Scientist: The target is an NADP-dependent oxidoreductase domain-containing protein from leotiomyceta.

Target sequence: MPTIQGKEVGPIGLGLMGFTWRANPCSQEQAFETMRAALANGCNFWNGGEFYGPPEYNSLVLLERYFEKYPEDADKVLISIKGGINPKTYMSDASPENTRRSLDDSIAQLKGRKKLDLFEFGRRDQNVPMEETFKLIQEEYINTGKLGGISLSEVRAETIHEAVKYVKVEAVEVELSL

Starting antibody Fv, with heavy (HC) and light (LC) chains each numbered sequentially: VH: EVKLEESGGGLVQPGGSMKLSCAASGFDFSRYWMDWVRQSPEKGLEWVAEIDTKSFNYAIHYAESVKGRFTVSRDDSKSSVYLQMNSLRAEDTGIYYCSGGRSAYWGQGTLVTVSA VL: QVVLTQSPGIMSASPGEKVTITCSASSSVGAFYWFQQKPGTSPKLWIYSMIMLASGVPARFRGSGSGTSYSLTISRMEAEDAATYYCQQTTEKSTTFGGGTKLEIK

Co-folded model of the target and the binder:
């Protein structure tokens, strides 16, 4: 079994977007039932997003409530949270200010019930020099224990090779299409 | 329960001054930029000003129609945002709302009437 | 600055009718929102992130659009949907609203 942050992970992850970011989401109770069932079947890598849902019910709110109800599961699950989006423009924004905002807000919404294991970047994170942003994350969040590492979403191999020069990359998410 | 409550509106003569307050509760006020938005029958909803968070150095932006006359400020320790309005004009008449939480939360509004 | 033009300004619809309200931007926009407002009340966030419904918004509502052209659609008009709808865009430095569309029930 492969490991991430010292935890074994199953071959299939759980995406959280559909629980909070749709016109008529399922009840929170149904979301929890699905999350518990996924974990019971070895699906312990959960992917969410800072803006997957409104401020009162997004992926981070859902996770905080889950781990409040099931604190014993916090050590079993790895979470990866997509961030680095400017909340005013909804475009990628890797500036130091927005990077800190995104990480601090994501960590704060979890209310200490679960450590933020991975912060996820997508394919639009090339607006600021990768070195500056990733060094900031490594120094201020990973080295201080606030964050486990980063993951990359829908990026090219050369982006991965460059990123590992500056920061611990723990996972890469790619979309497989046929 | 999220609550935003504006206060300080009233009747004022053209050229006068007025300060509006907005008290917030039920959400983490310091995490969000705050806006003032006004509404009149003639213009509908009109954004007035915004003030960002500490992480963005409390950056401030104004609508062109109020620049130089209005000043927005915030006090995170009191979960409050303020709008100092000077050199008021008849076209500043309207209901003034504060808004936060990335536009998810709105107060009930406070009426400002600028009339001779 | 980005100018938002809503169309139509006023319209009526019978219960069960499909309703479409449009909002055109003078240039590319940042985050895009729709608000519902009923007389005597504050605006309510209705659609955010261009297409996502706010909490508690009925599934008959749908947002769509990209670039400079956006729309709000009600698949089947209900009496409670009578309200004024505003579009909004936000950039790093400014926010602008459309002029509003008053939707009345026939």

Colleague: All structures and binding outcomes here come from computation, and none from experiment.

Scientist: What does HC G101L do in CDR-H3?

Colleague: Predicted affinity is higher, and this variant becomes the current lead. HC Gly101 only grazes target Pro55, whereas leucine packs against it, although HC Ala104 loses its own contact with that proline. A nonpolar side chain probably covers the proline ring in a way glycine cannot.

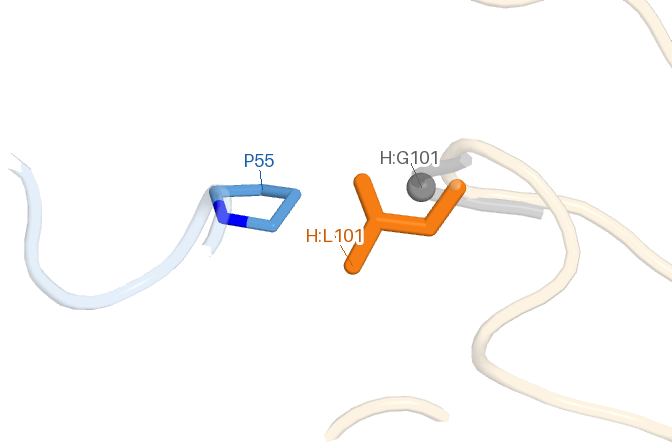
HC G101L beside target Pro55, with the old side chain gray, the new one orange and the target blue. In every panel, a dashed line is a polar contact in that particular model; a bond that most other predictions lack is treated as absent in the text.

Scientist: What about adding HC A104S + LC V29D?

Colleague: The pair is computed to be favorable, and both mutations are kept. Neither original residue holds a steady target contact in the current lead. HC Ser104 now brushes target Pro55, while LC Asp29 still makes no lasting contact.

Elsewhere, HC Arg31 gains packing against target Gln109, HC Tyr32 against target Pro55, and LC Tyr33 hydrogen-bonds to the backbone of target Lys88. In exchange, HC Arg102 loses a salt bridge to target Asp105, and LC Ala31 and Tyr48 leave target Tyr90 and Pro54, respectively. The benefit may come from this rearrangement, and neither mutation can be credited alone.

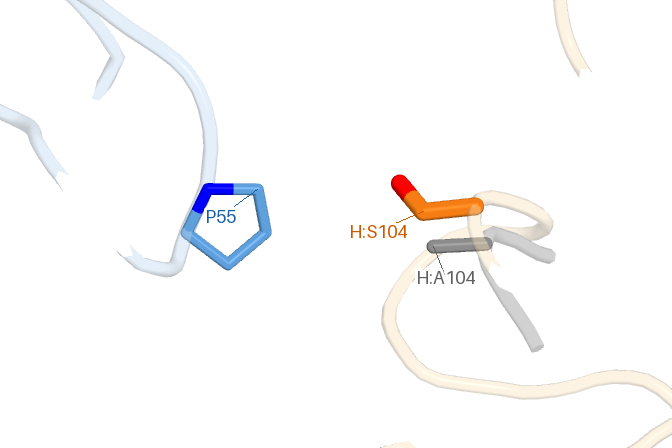
HC A104S beside target Pro55.

Scientist: How does HC S55H + LC T90D fare?

Colleague: The modelled interaction gets much weaker, so the current lead stays. HC Ser55 in CDR-H2 lightly touches target Glu97, and LC Thr90 in CDR-L3 skims target Lys88 and Thr89. An aspartate near lysine might look attractive, but the variant has no reliable pose from which to read new contacts. Histidine's bulk or the cost of burying a charge could be responsible.

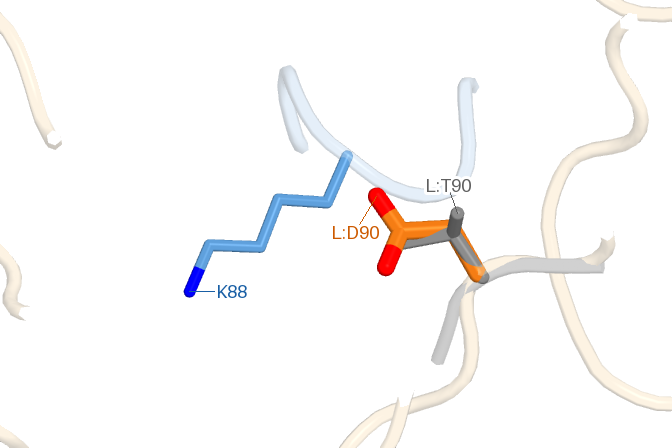
LC T90D near target Lys88, with the variant laid onto the current lead's pose.

Scientist: And HC D52G + LC L53A?

Colleague: That is predicted to be very harmful and is dropped. In the current lead, HC Asp52 forms a salt bridge with target Lys88, while LC Leu53 hardly reaches target Ala23. The variant cannot be placed with confidence. Removing the charge partner of the lysine seems the likelier cause, though the two mutations are not separated.

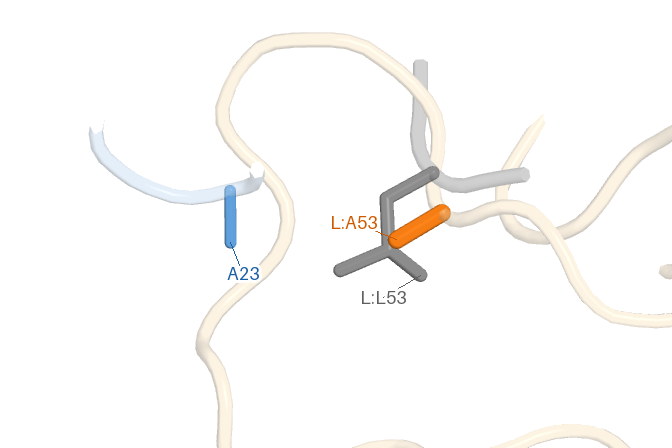
LC L53A beside target Ala23.

Scientist: What happens with HC S55N + HC L101Y?

Colleague: Predicted affinity is about the same, and the current lead is retained. HC Asn55 packs against target Arg101, replacing serine's faint contact with target Glu97, and HC Tyr101 covers target Pro55 as leucine does. However, HC Tyr32 leaves that proline, LC Tyr33 leaves target Tyr90, and LC Tyr48 loses its hydrogen bond to target Trp21. Gains and losses plausibly cancel.

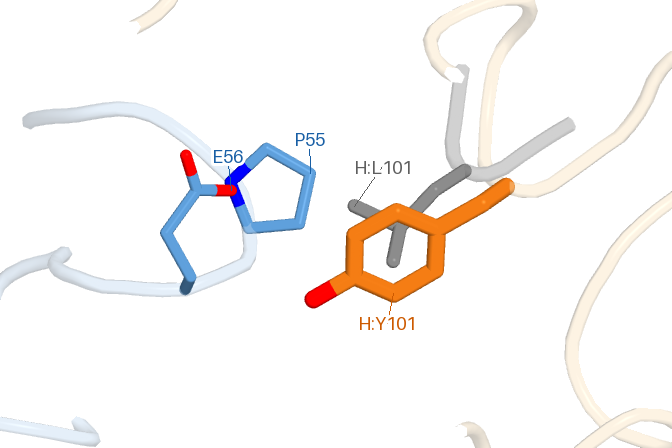
HC L101Y with target Pro55 and Glu56.

Scientist: What comes of HC R102M + LC Y48D?

Colleague: Predicted affinity is far lower, so neither is carried forward. HC Arg102 lies against target Phe51 and Pro55, albeit near the like charge of target Arg101. The framework residue LC Tyr48 hydrogen-bonds to target Trp21 and rests against target Tyr90. Methionine would remove the repulsion, but aspartate is a poor substitute for a ring among aromatic neighbors. Lost packing may dominate, though there is no trustworthy pose to confirm it.

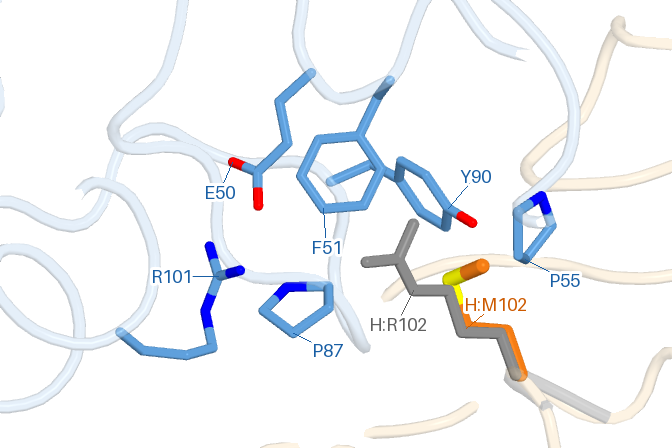
HC R102M overlaid on the current lead's pose, with target Glu50, Phe51, Pro55, Pro87, Tyr90 and Arg101.

Scientist: How about HC R31I + HC L101M?

Colleague: This variant is computed to be strongly unfavorable and is set aside. HC Arg31 in CDR-H1 makes a salt bridge with target Asp105 and packs against target Gln109, while HC Leu101 covers target Pro55. The new contacts are too uncertain to describe. Methionine preserves leucine's nonpolar character, so suspicion falls mainly on isoleucine, which cannot pair with an acid.

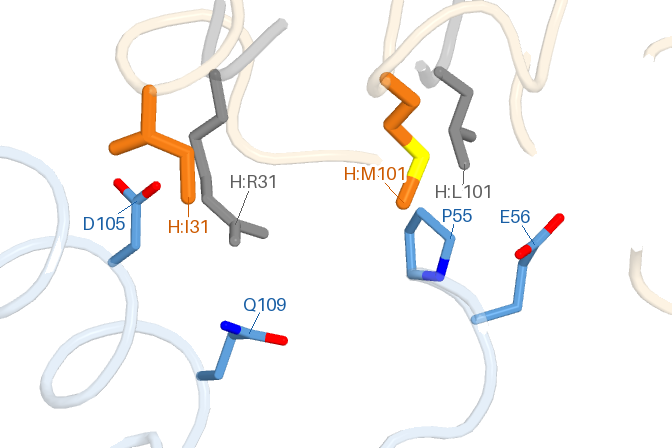
HC R31I + HC L101M with target Pro55, Glu56, Asp105 and Gln109.

Scientist: What does LC T90S do alone?

Colleague: The modelled interaction gets weaker, and threonine stays. Both side chains only graze target Lys88 and Thr89, so the direct contacts do not explain it. Elsewhere, LC Tyr48 loses its hydrogen bond to target Trp21, and LC Glu92 stops packing against target Asn86. Threonine's extra methyl group may help hold CDR-L3 in shape.

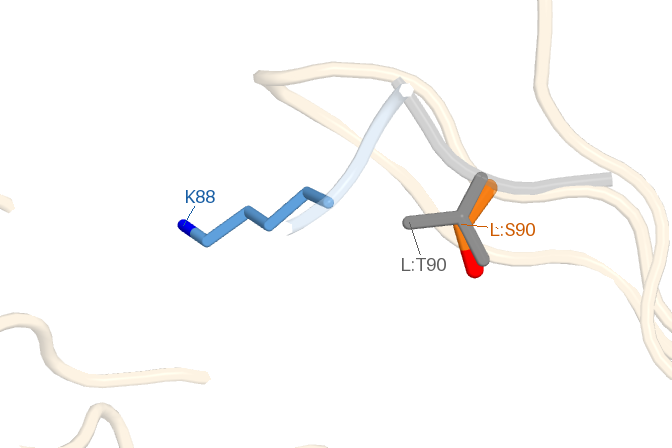
LC T90S beside target Lys88.

Scientist: And HC L101K + LC E92D?

Colleague: Together they are predicted to be harmful, leaving the current lead in place. HC Lys101 makes only glancing contact with target Pro55, where leucine packs. The shorter LC Asp92 keeps the hydrogen bond to target Asn86 and avoids the like charge of target Asp93, but gives up packing against the asparagine.

Also lost are the packing of HC Arg31 with target Gln109 and HC Tyr32 with target Pro55, and the hydrogen bond from LC Tyr48 to target Trp21. A looser fit apparently outweighs any relief of repulsion.

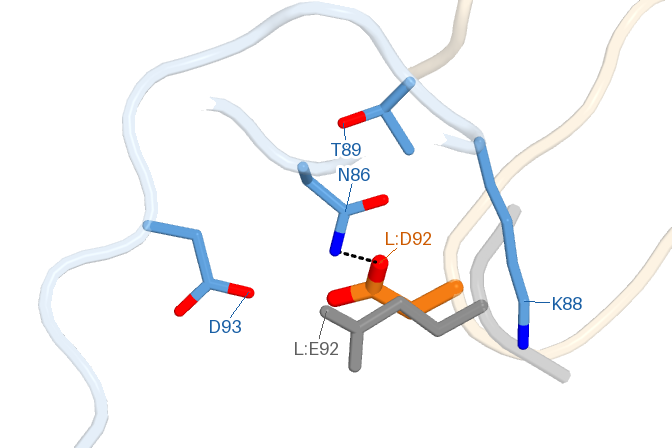
LC E92D with target Asn86, Lys88, Thr89 and Asp93.

Scientist: What is the effect of HC W33Y in CDR-H1?

Colleague: The modelled interaction gets stronger, making this the current lead. Tyrosine packs against target Pro87 and Lys88, as tryptophan does. HC Glu50 gains packing with that lysine and HC Tyr105 with target Glu56, while LC Glu92 loses packing with target Asn86. The smaller ring may let neighboring residues settle closer while preserving an aromatic surface.

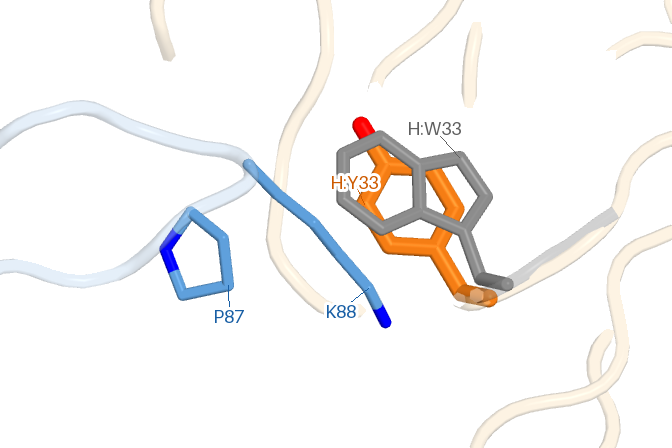
HC W33Y with target Pro87 and Lys88.

Scientist: What about LC S49T + LC S55T in CDR-L2?

Colleague: They are predicted to be harmless but offer no clear gain, so they are not kept. LC Thr49 rests against target Tyr90 just as serine does, and LC Thr55 touches target Pro54 more lightly than its predecessor. The added methyl groups seem to find nothing useful to fill.

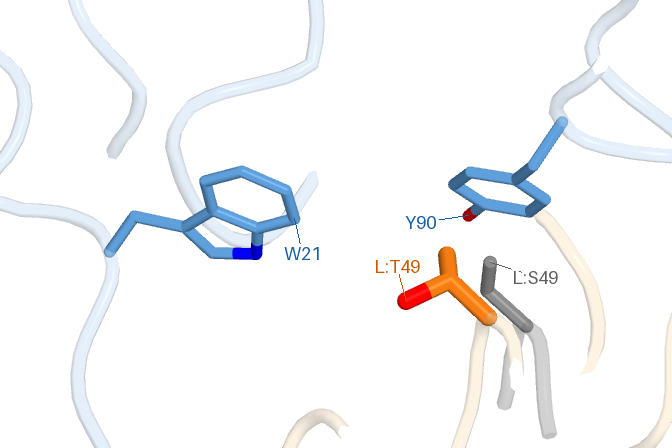
LC S49T with target Trp21 and Tyr90.

Scientist: How does LC F32I compare?

Colleague: It is computed to be roughly neutral, and phenylalanine remains. Neither residue at this CDR-L1 position makes a steady target contact, which may explain the tolerance. HC Tyr105 loses its packing against target Glu56 without evident cost.

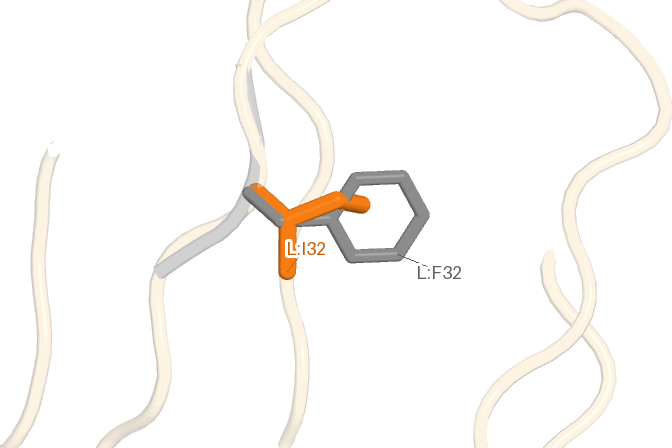
LC F32I, with no target residue close enough to draw.

Scientist: And LC T91L?

Colleague: Predicted affinity is lower, so the mutation is discarded. LC Thr91 brushes target Lys88 and Thr89, whereas leucine brushes only the latter. Next door, LC Glu92 loses its hydrogen bond to target Asn86 while moving away from target Asp93, and HC Tyr105 stops packing against target Glu56. The larger, nonpolar side chain may shift CDR-L3.

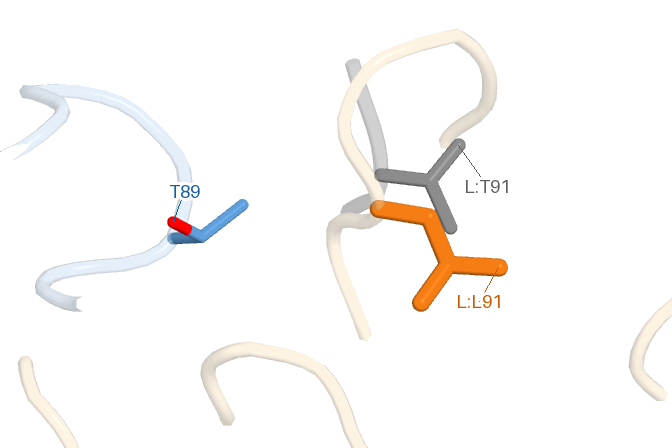
LC T91L beside target Thr89.

Scientist: What follows from HC S30K + HC Y32F?

Colleague: The combination is predicted to be helpful and becomes the current lead. HC Lys30, like the serine before it, has no stable target contact. HC Phe32 keeps tyrosine's packing against target Pro55, so the hydroxyl appears dispensable, and HC Leu101 now also packs against target Glu56. A snugger fit around the proline is plausible, but so is a longer-range effect of the added charge.

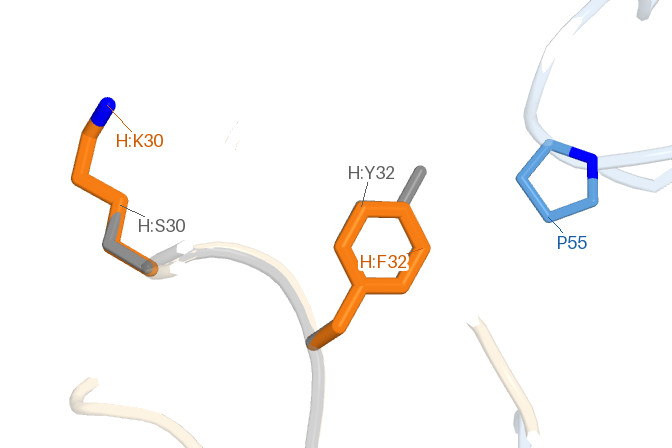
HC S30K + HC Y32F with target Pro55.

Scientist: What does HC R31E + HC F32M do?

Colleague: The modelled interaction becomes far weaker, and both are rejected. HC Arg31 pairs with target Asp105 and hydrogen-bonds to target Gln109, while HC Phe32 lies against target Pro55. No dependable pose emerges for the variant. Glutamate would put a negative charge beside the aspartate, a likely penalty, and losing the aromatic ring could add to it.

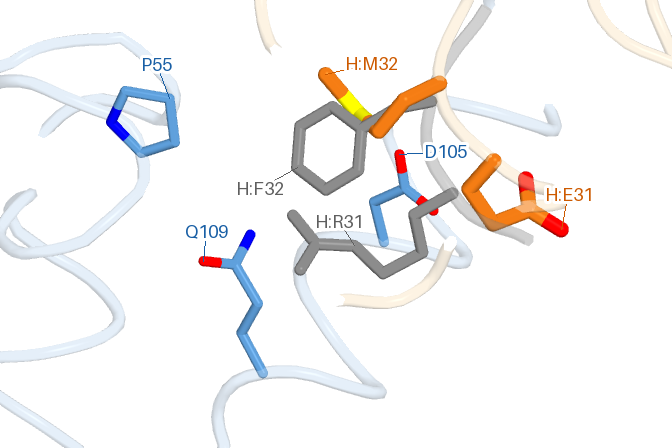
HC R31E + HC F32M with target Pro55, Asp105 and Gln109.

Scientist: Which design is best overall?

Colleague: It is the one carrying HC S30K + HC Y32F + HC W33Y + HC G101L + HC A104S + LC V29D. Its predicted affinity is far higher than the starting design's, and its interface is modelled with confidence.

Final sequence: VH: EVKLEESGGGLVQPGGSMKLSCAASGFDFKRFYMDWVRQSPEKGLEWVAEIDTKSFNYAIHYAESVKGRFTVSRDDSKSSVYLQMNSLRAEDTGIYYCSGLRSSYWGQGTLVTVSA VL: QVVLTQSPGIMSASPGEKVTITCSASSSDGAFYWFQQKPGTSPKLWIYSMIMLASGVPARFRGSGSGTSYSLTISRMEAEDAATYYCQQTTEKSTTFGGGTKLEIK

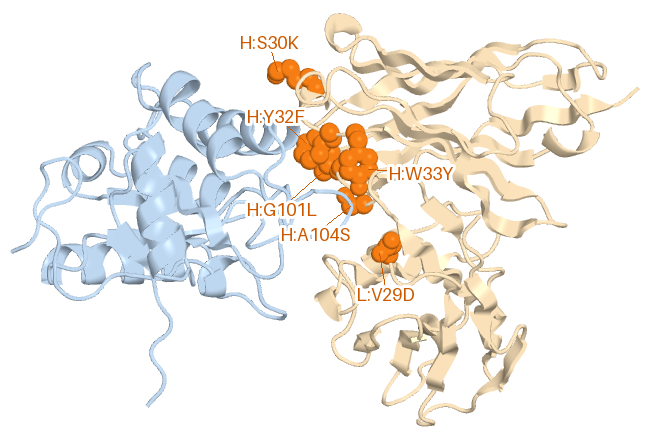
The whole final complex, with the target pale blue, the binder pale orange and side chains that differ from the start as orange spheres.

Scientist: So what does this target want from a binder?

Colleague: The predictions favor nonpolar cover for target Pro55, supplied by HC Leu101 and Phe32, and tyrosine over tryptophan at HC position 33, against target Pro87 and Lys88. They also favor complementary charges, with HC Arg31 facing target Asp105 and HC Glu50 and Asp52 meeting target Lys88.

Around these, HC Arg102 packs against target Phe51, Pro55 and Pro87, and HC Phe56 lies on the target's helical Glu97, Asn98 and Arg101. LC Tyr33 and Tyr48 bring rings to target Tyr90 and hydrogen bonds to the target's Lys88 backbone and Trp21, respectively, while LC Glu92 hydrogen-bonds to target Asn86.

The predictions prefer threonine at LC positions 90 and 91, despite their light contacts. They argue against lysine at HC position 101 and against removing HC Arg31, HC Asp52, HC Arg102 or LC Tyr48, although each of those warnings rests on paired mutations.